Designing a minibinder against pyridoxamine 5-phosphate oxidase

The target is pyridoxamine 5-phosphate oxidase from Methanomicrobiales.

Target sequence: MVQIDQKLKDAIAEVKILPLATASKNGIPNVVPMGSIWVIDEETIWIADNFMKKTLENVLENPHAALYVWSQGVGGCIQLKCDVTVEQSGENVEKMRGILHETKPNLSGKSLLILKVKEIYECAPGPKAGELLD

Starting binder sequence: GTRDENGDFQVDIQIFPFYSAKPGSLVAFVQIKDGDRKHYMAVILPPGEEERQKRRILAKIKKRLGLSENHEALVRAEIDRAFAAYRAAQ

This is the structural model for those sequences.
């Protein structure tokens, strides 16, 4: 099972703003920065939807995303390929809003994107560039 | 979870590692049912002494809600149970 190791957890917490890539059903890509993002467990990442438009549209019709992590702590850069589930109410949404509002009480948290990590790829230049790491 | 004798007040606290902060941080997810009302909150707990973390959870709950002495006692009991459950899972 693919797992987010401690180095990657630390890197995600340190970087704070991570590009998220999604695509329409027709393959039209979209990339936006994500600042309300949390590692919840070894395979799960939460992202709060505060202002999403195209990103939300994409994952509702095409539930896949790639998350890019650029940090010295992971040797340069790593890409996470994820499946996405969207929730707009319920216990997980209330938990997400709890975390979000600890520091950003004015943000809506209107949706929760639940990313399940499926594959982790090396993106740094070198002999392993583009390889599946986990 | 901990509830009073009539089930009108119920508190559930779950403790997990919080990976989006300094290593050793925890998060407490707090759910309180008070009659027909539900309250949700998360308390981010910096690494440190468990007793300080417990006091932080209680203080945050008290700040959000007025608690009778009986309800405060139930919250304290649930905090203790939640940490015991967290320790057992380590």
């Amino acid at each position: 099972m693919v797992q987010i190791d401690q180095k990657l957890k630390d890197a995600i917490a340190e970087v704070k703003i991570l590009p998220l890539a999604t695509a329409s059903k027709n393959g039209i890509p979209n990339v936006v920065p994500m600042g309300s993002i949390w590692v919840i467990d070894e395979e799960t990442i939460w992202i709060a939807d505060n202002f999403m438009k195209k990103t939300l549209e994409n994952v509702l019709e095409n539930p896949h995303a790639a998350l890019y992590v650029w940090s010295q702590g992971v040797g340069g850069c790593i890409q996470l390929k994820c499946d996405v589930t969207v929730e707009q109410s319920g216990e997980n949404v209330e938990k997400m809003r709890g975390i979000l509002h600890e520091t950003k009480p004015n943000l809506s948290g209107k949706s929760l994107l639940i990313l399940k990590v499926k594959e982790i790829y090396e993106c740094a230049p070198g002999p392993k560039a583009g390889e599946l790491l986990d | 979870g901990t509830r009073d004798e009539n089930g009108d007040f119920q508190v559930d606290i779950q403790i997990f590692p919080f990976y989006s902060a300094k290593p050793g941080s925890l998060v407490a997810f707090v759910q309180i049912k008070d009659g027909d009302r539900k309250h949700y909150m998360a308390v981010i707990l910096p690494p440190g002494e468990e007793e300080r973390q417990k006091r932080r959870i209680l203080a945050k709950i008290k700040k959000r809600l007025g608690l009778s002495e009986n309800h405060e006692a139930l919250v304290r009991a649930e905090i203790d149970r939640a940490f015991a459950a967290y320790r057992a899972a380590q």

Every structure and every effect on binding described here is computed, not measured in an experiment.

The first mutant, Y40S, replaces a tyrosine on the binder's third strand that rests against target Glu94. Is it predicted to improve on the starting design?

Result: Yes, an improvement, and it becomes the baseline. Ser40 only grazes Glu94, while binder Lys38 gains a salt bridge to that glutamate. Removing the bulky ring may give the charged pair room to meet.

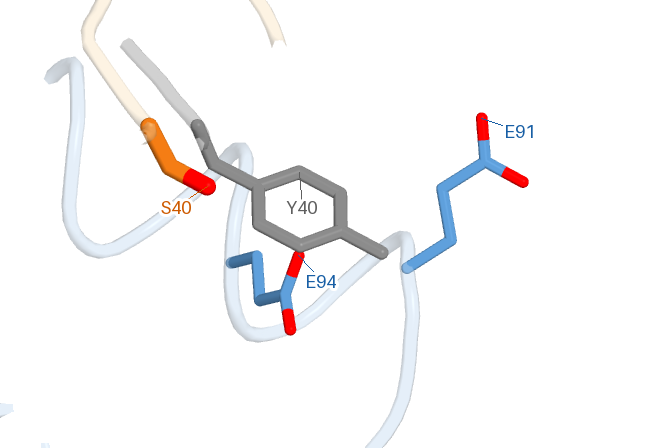
Y40S beside target Glu91 and Glu94, with the old side chain gray, the new one orange and target residues blue. Throughout, dashed lines are the polar contacts of just the one model drawn; the text follows the consensus of the predictions, so the two can differ.

K38Y replaces the third-strand lysine now paired with target Glu94. Is the binder expected to attach better than before?

Result: No, it is predicted to attach less well, so Lys38 stays. Tyr38 hydrogen-bonds to Glu94 but cannot offer an opposite charge, and binder Lys60 loses its salt bridge to target Glu102. Either loss may contribute.

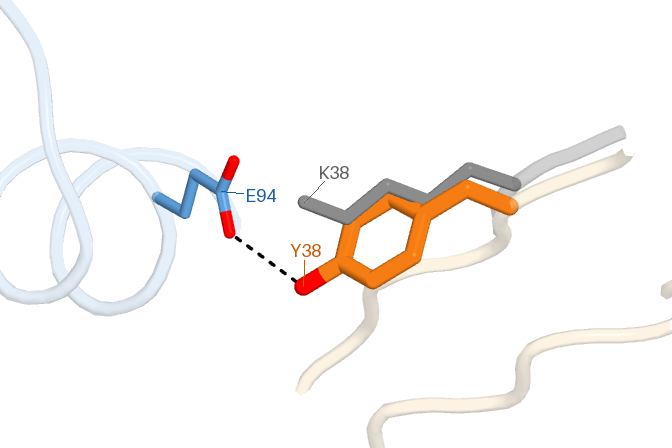
K38Y beside target Glu94.

Binder Phe29, on the second strand, lies against Lys95 and Ile99 in a target helix. Where does F29M land relative to the baseline?

Result: Far below it in predicted binding. The mutant cannot be placed reliably on the target, so its contacts are unknown. A flexible methionine may be a poor substitute for a flat, rigid ring.

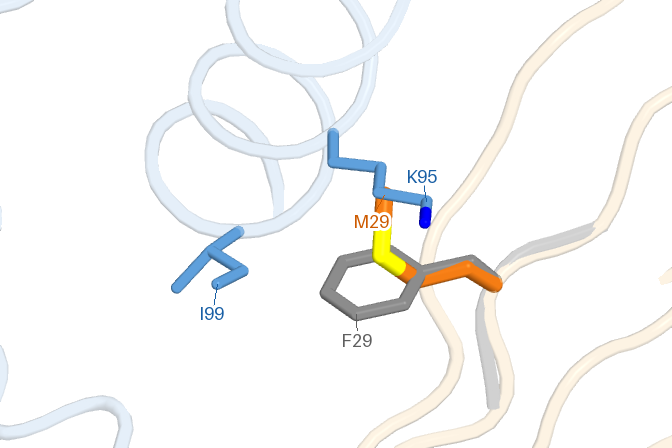
F29M laid onto the earlier design's pose, with target Lys95 and Ile99.

Ser20, in a binder loop, touches target Trp38 and hydrogen-bonds to the backbone of target Val39. What is the verdict on S20Y?

Result: Strongly detrimental to predicted binding, and no dependable model of the complex emerges. Serine holds its hydroxyl close to the main chain, whereas tyrosine's sits beyond a large ring, probably too far out to make the same bond.

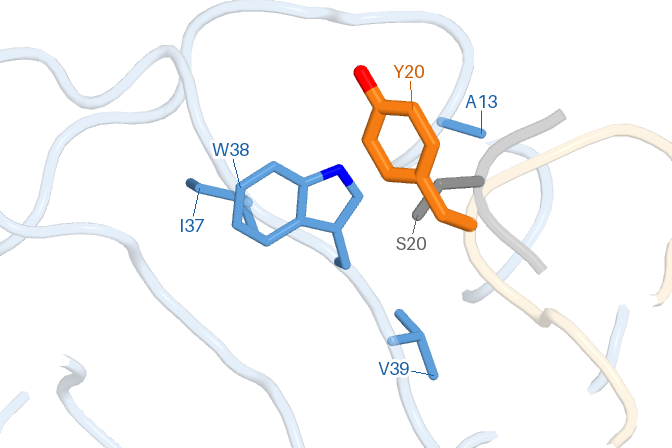
S20Y with target Ala13, Ile37, Trp38 and Val39.

S20L puts leucine in place of that same serine, next to target Trp38 and Val39. Should this mutant bind worse than the baseline?

Result: Yes, it is predicted to bind far worse, and Ser20 stays. The binder's placement is again uncertain. Both replacements are much larger than serine, suggesting a tight space, and leucine also lacks a hydroxyl to offer the target backbone.

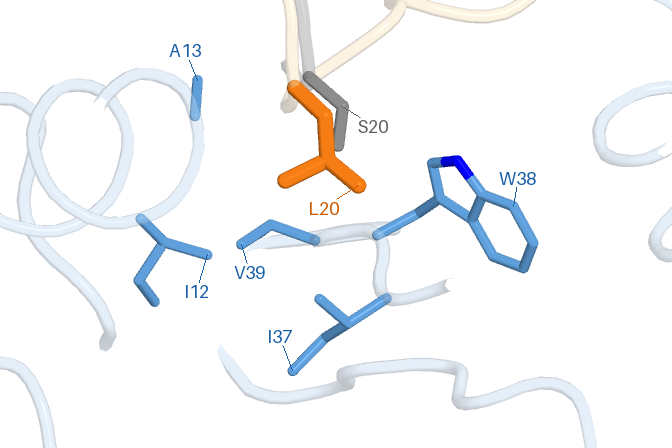
S20L laid onto the earlier design's pose, with target Ile12, Ala13, Ile37, Trp38 and Val39.

Next door in the binder loop, Tyr19 contacts target Lys9, Val39 and Ile40. In which direction does Y19F shift predicted affinity?

Result: Downward, so the swap is dropped. Phe19 keeps those contacts and adds target Asp41, so lost packing does not explain the decline. The tyrosine hydroxyl may suit this partly charged patch better than a bare ring does.

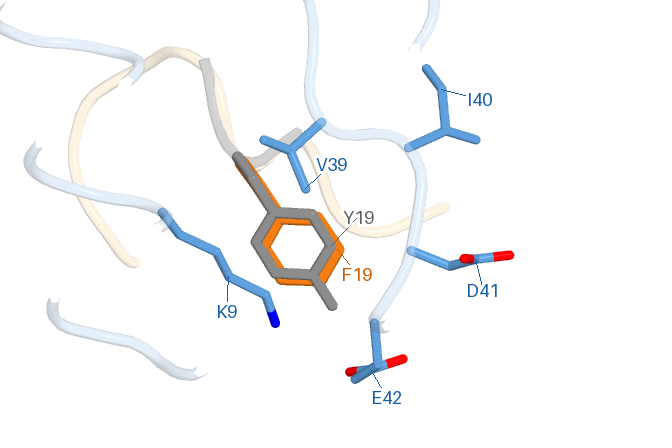
Y19F with target Lys9, Val39, Ile40, Asp41 and Glu42.

R3T changes a binder loop arginine that has no lasting contact with the target. Is this mutant an improvement in predicted binding?

Result: No, it is on par, and the baseline stands. Thr3 makes no lasting contact either. The salt bridge from binder Lys38 to target Glu94 disappears at no evident cost, which suggests that losing this bridge does not fully explain the K38Y result.

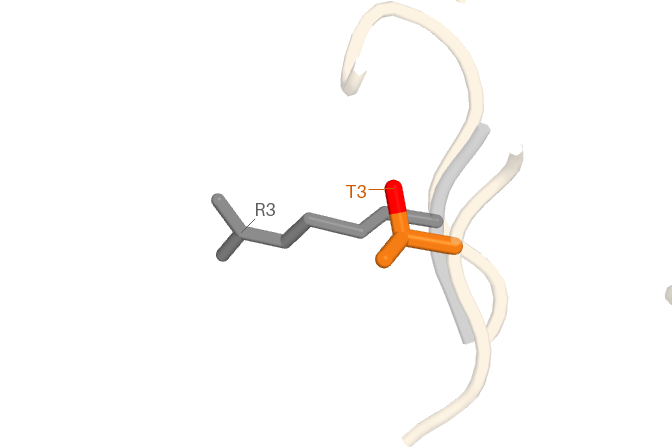
R3T, with no target residue near enough to draw.

Phe16, on the binder's first strand, only brushes target Lys95. After F16W, is the binder expected to attach better?

Result: Yes, it is predicted to attach better, and the swap joins Y40S in the baseline. Trp16 presses against target Ile40, Trp46 and Lys95. The larger ring system appears to reach a hydrophobic patch that phenylalanine misses, outweighing the loss of a hydrogen bond from binder Gln14 to Lys95.

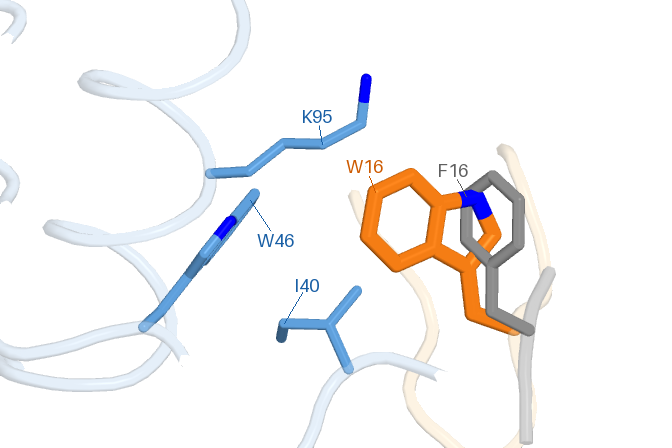
F16W with target Ile40, Trp46 and Lys95.

Y19I trades the loop tyrosine lying against target Lys9, Val39 and Ile40 for a branched aliphatic residue. Where does it land relative to the baseline?

Result: Below it in the prediction, so Tyr19 stays. Ile19 keeps Lys9 and Val39 but contacts target Asp41 instead of Ile40, and binder Gln14 regains its bond to target Lys95. Together with Y19F, this suggests that hydrophobicity alone is not enough here.

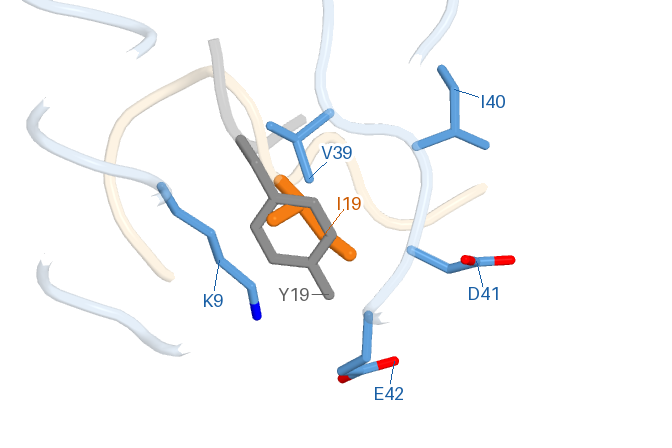
Y19I with target Lys9, Val39, Ile40, Asp41 and Glu42.

Binder Ile44, on the third strand, sits against target Glu102. What is the verdict on I44Y?

Result: Strongly detrimental to predicted binding. Tyr44 hardly meets Glu102, and the return of the bond between binder Gln14 and target Lys95 does not compensate. Compact isoleucine probably fits against the glutamate's carbon stem in a way the long ring cannot.

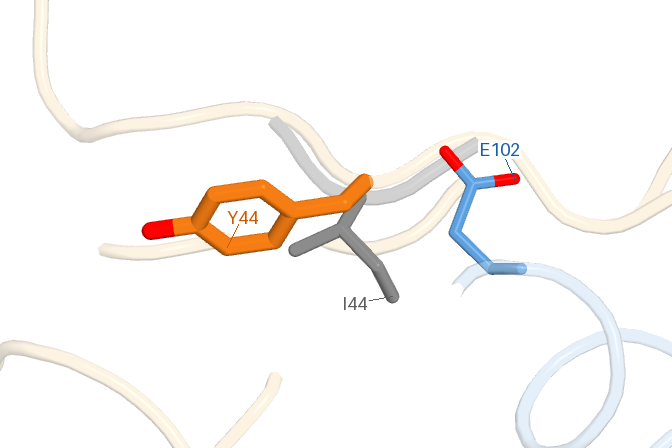
I44Y beside target Glu102.

F29I puts isoleucine in place of the binder ring that covers target Lys95 and Ile99. Should this mutant bind worse than the baseline?

Result: Yes, far worse by prediction, with no trustworthy bound arrangement to inspect. Isoleucine is hydrophobic and generally suits strands, so the likely problem is its shorter, branched shape.

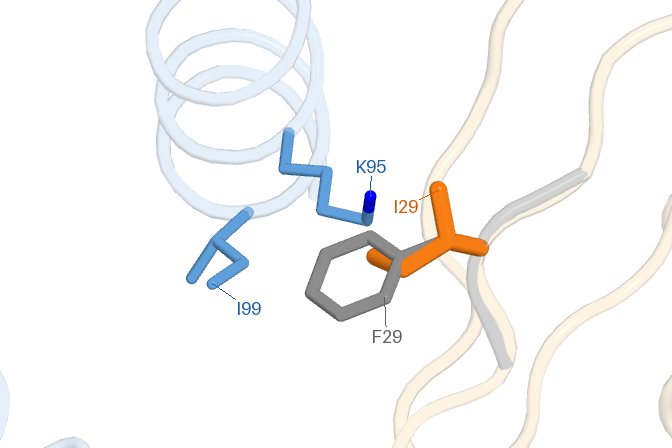
F29I laid onto the earlier design's pose, with target Lys95 and Ile99.

Binder Trp16 spans target Ile40, Trp46 and Lys95. Which way does W16Y move predicted affinity?

Result: Downward, and Trp16 is retained. Tyr16 makes only glancing contact with Lys95, and binder Gln14 recovers its bond to that lysine, much as with the original phenylalanine. A single ring seems unable to cover the patch that tryptophan reaches.

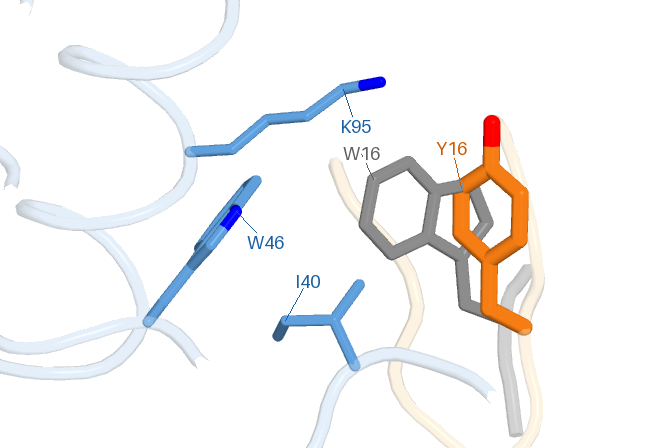
W16Y with target Ile40, Trp46 and Lys95.

In the current baseline, Lys60 on the binder's first helix only skims target Glu102. Is K60T a predicted improvement?

Result: No, it is on par and is not carried forward. Thr60 has no persistent target contact, but binder Arg64 forms a salt bridge with Glu102. A neighboring positive charge may be standing in for the lysine.

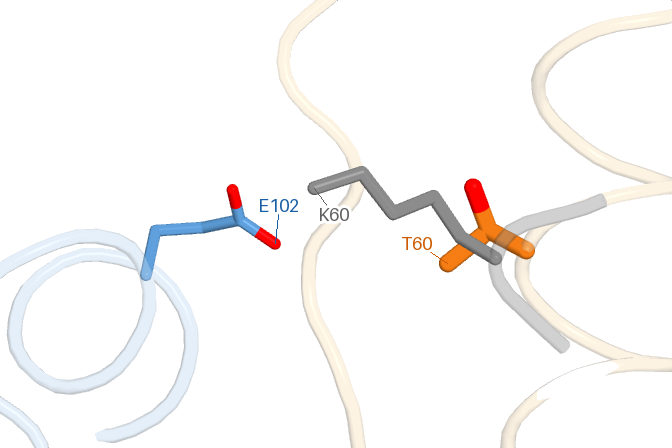
K60T beside target Glu102.

F29H changes the binder ring facing target Lys95 and Ile99 to an imidazole. Is the binder expected to attach better than before?

Result: No, it is predicted to attach far less well, and its position on the target is unresolved. Histidine is flat and aromatic, but probably too small and polar for the surface formed by Ile99 and the carbon chain of Lys95.

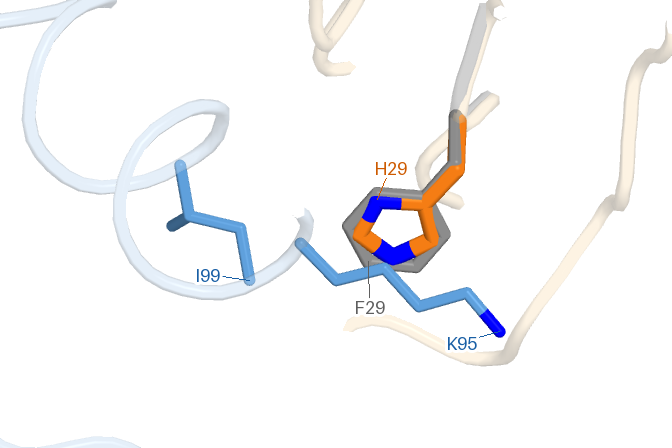
F29H with target Lys95 and Ile99.

I44E places glutamate where the binder's isoleucine meets target Glu102. Where does this mutant land relative to the baseline?

Result: Far below it in predicted binding, so Ile44 stays. Glu44 scarcely contacts Glu102. The like charges may repel, but neutral tyrosine also fares badly, so the loss of isoleucine's close fit is the likelier shared cause.

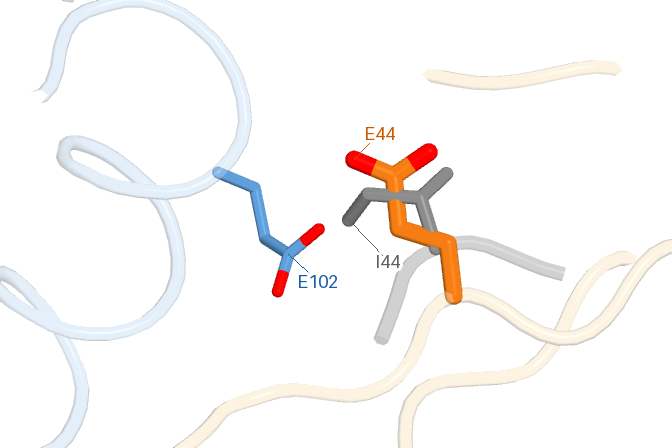
I44E beside target Glu102.

F29Y adds a hydroxyl to the binder ring resting on target Lys95 and Ile99. What is the verdict?

Result: Strongly detrimental in the prediction. Tyr29 keeps both contacts, and binder Gln14 regains its bond to Lys95, but binder Trp16 loses its packing against target Trp46 and Lys95. Accommodating the hydroxyl may disturb the neighboring hydrophobic cluster.

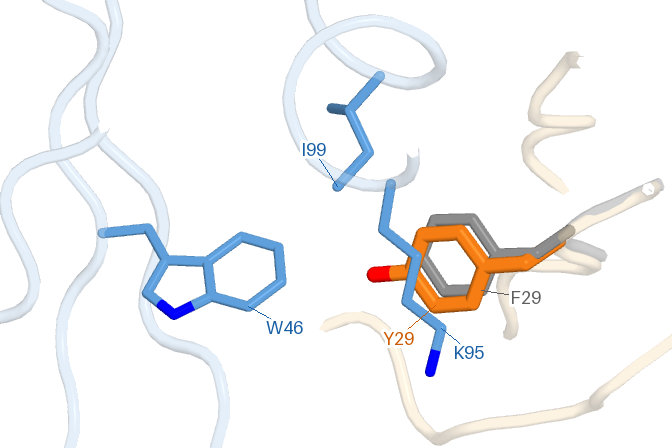
F29Y with target Trp46, Lys95 and Ile99.

Gln31, on the binder's second strand, makes no consistent contact with the target. Should Q31F bind worse than the baseline?

Result: No, it is predicted to bind better, and the swap joins Y40S and F16W. Phe31 lies against target Glu91, Glu94 and Lys95, and binder Gln14 bonds to Lys95 again. These charged target residues have nonpolar stems, which probably give the ring a surface to cover.

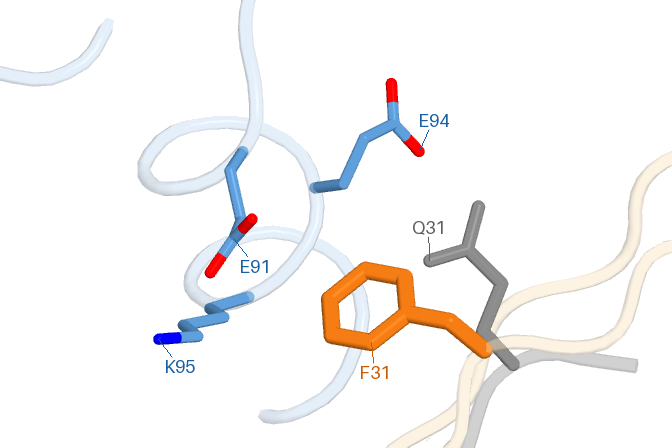
Q31F with target Glu91, Glu94 and Lys95.

On this new baseline, F29Q exchanges the ring against target Lys95 and Ile99 for an amide side chain. In which direction does predicted affinity shift?

Result: Sharply downward, so Phe29 stays. Gln29 touches Lys95 and hydrogen-bonds to its backbone, but no longer packs against Ile99. A new polar bond apparently cannot repay the loss of the fitted nonpolar ring.

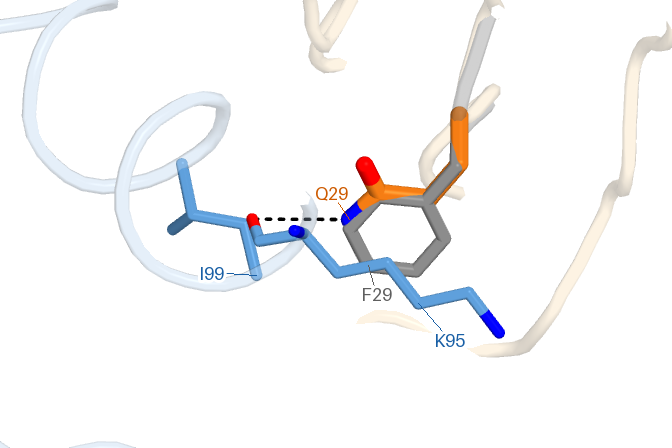
F29Q with target Lys95 and Ile99.

Pro23, in a binder loop, makes only faint contact with target Asp10. Is P23A predicted to improve on the baseline?

Result: No, it is on par and is not adopted. Ala23 has no sustained target contact, suggesting that the proline's light touch contributes little.

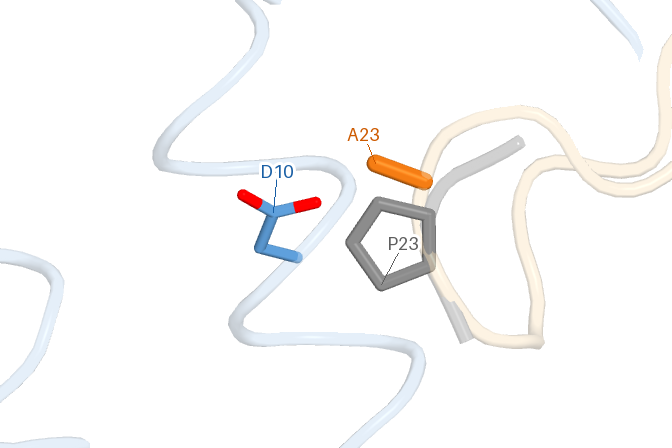
P23A beside target Asp10.

The best design overall carries Y40S, F16W and Q31F. It is predicted to bind far better than the start, and its interface is modelled with confidence.

Final binder sequence: GTRDENGDFQVDIQIWPFYSAKPGSLVAFVFIKDGDRKHSMAVILPPGEEERQKRRILAKIKKRLGLSENHEALVRAEIDRAFAAYRAAQ

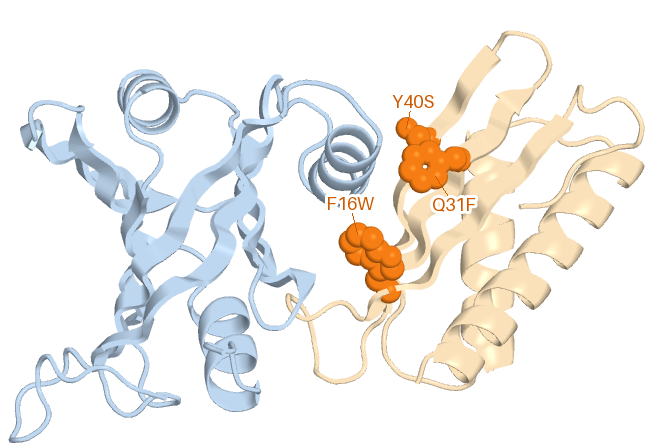
The final complex, with the target pale blue, the binder pale orange and side chains that differ from the start as orange spheres.

The predictions favor a binder sheet that presents closely fitted nonpolar side chains to this target, even where the target's residues are charged. Binder Phe29 on target Lys95 and Ile99 is especially demanding, since methionine, isoleucine, histidine, tyrosine and glutamine all fall far short. Binder position 16 favors tryptophan, which reaches target Ile40 and Trp46. Position 31 favors phenylalanine across target Glu91, Glu94 and Lys95, and position 44 favors isoleucine against target Glu102.

Hydroxyl-bearing residues complete the predicted interface. In the binder loop, alongside Phe18 on target Trp38 and Ile99, position 19 does best with tyrosine and position 20 with a small serine. Serine is also preferred to tyrosine at binder position 40, where it hydrogen-bonds to target Glu94 in the final model. Binder positions 3, 23 and 60 tolerate the swaps tried. The changes to avoid in the binder, according to the predictions, are replacing Phe29, shrinking Trp16, adding bulk at 20, using a purely hydrophobic residue at 19, putting tyrosine at 38, and putting tyrosine or glutamate at 44.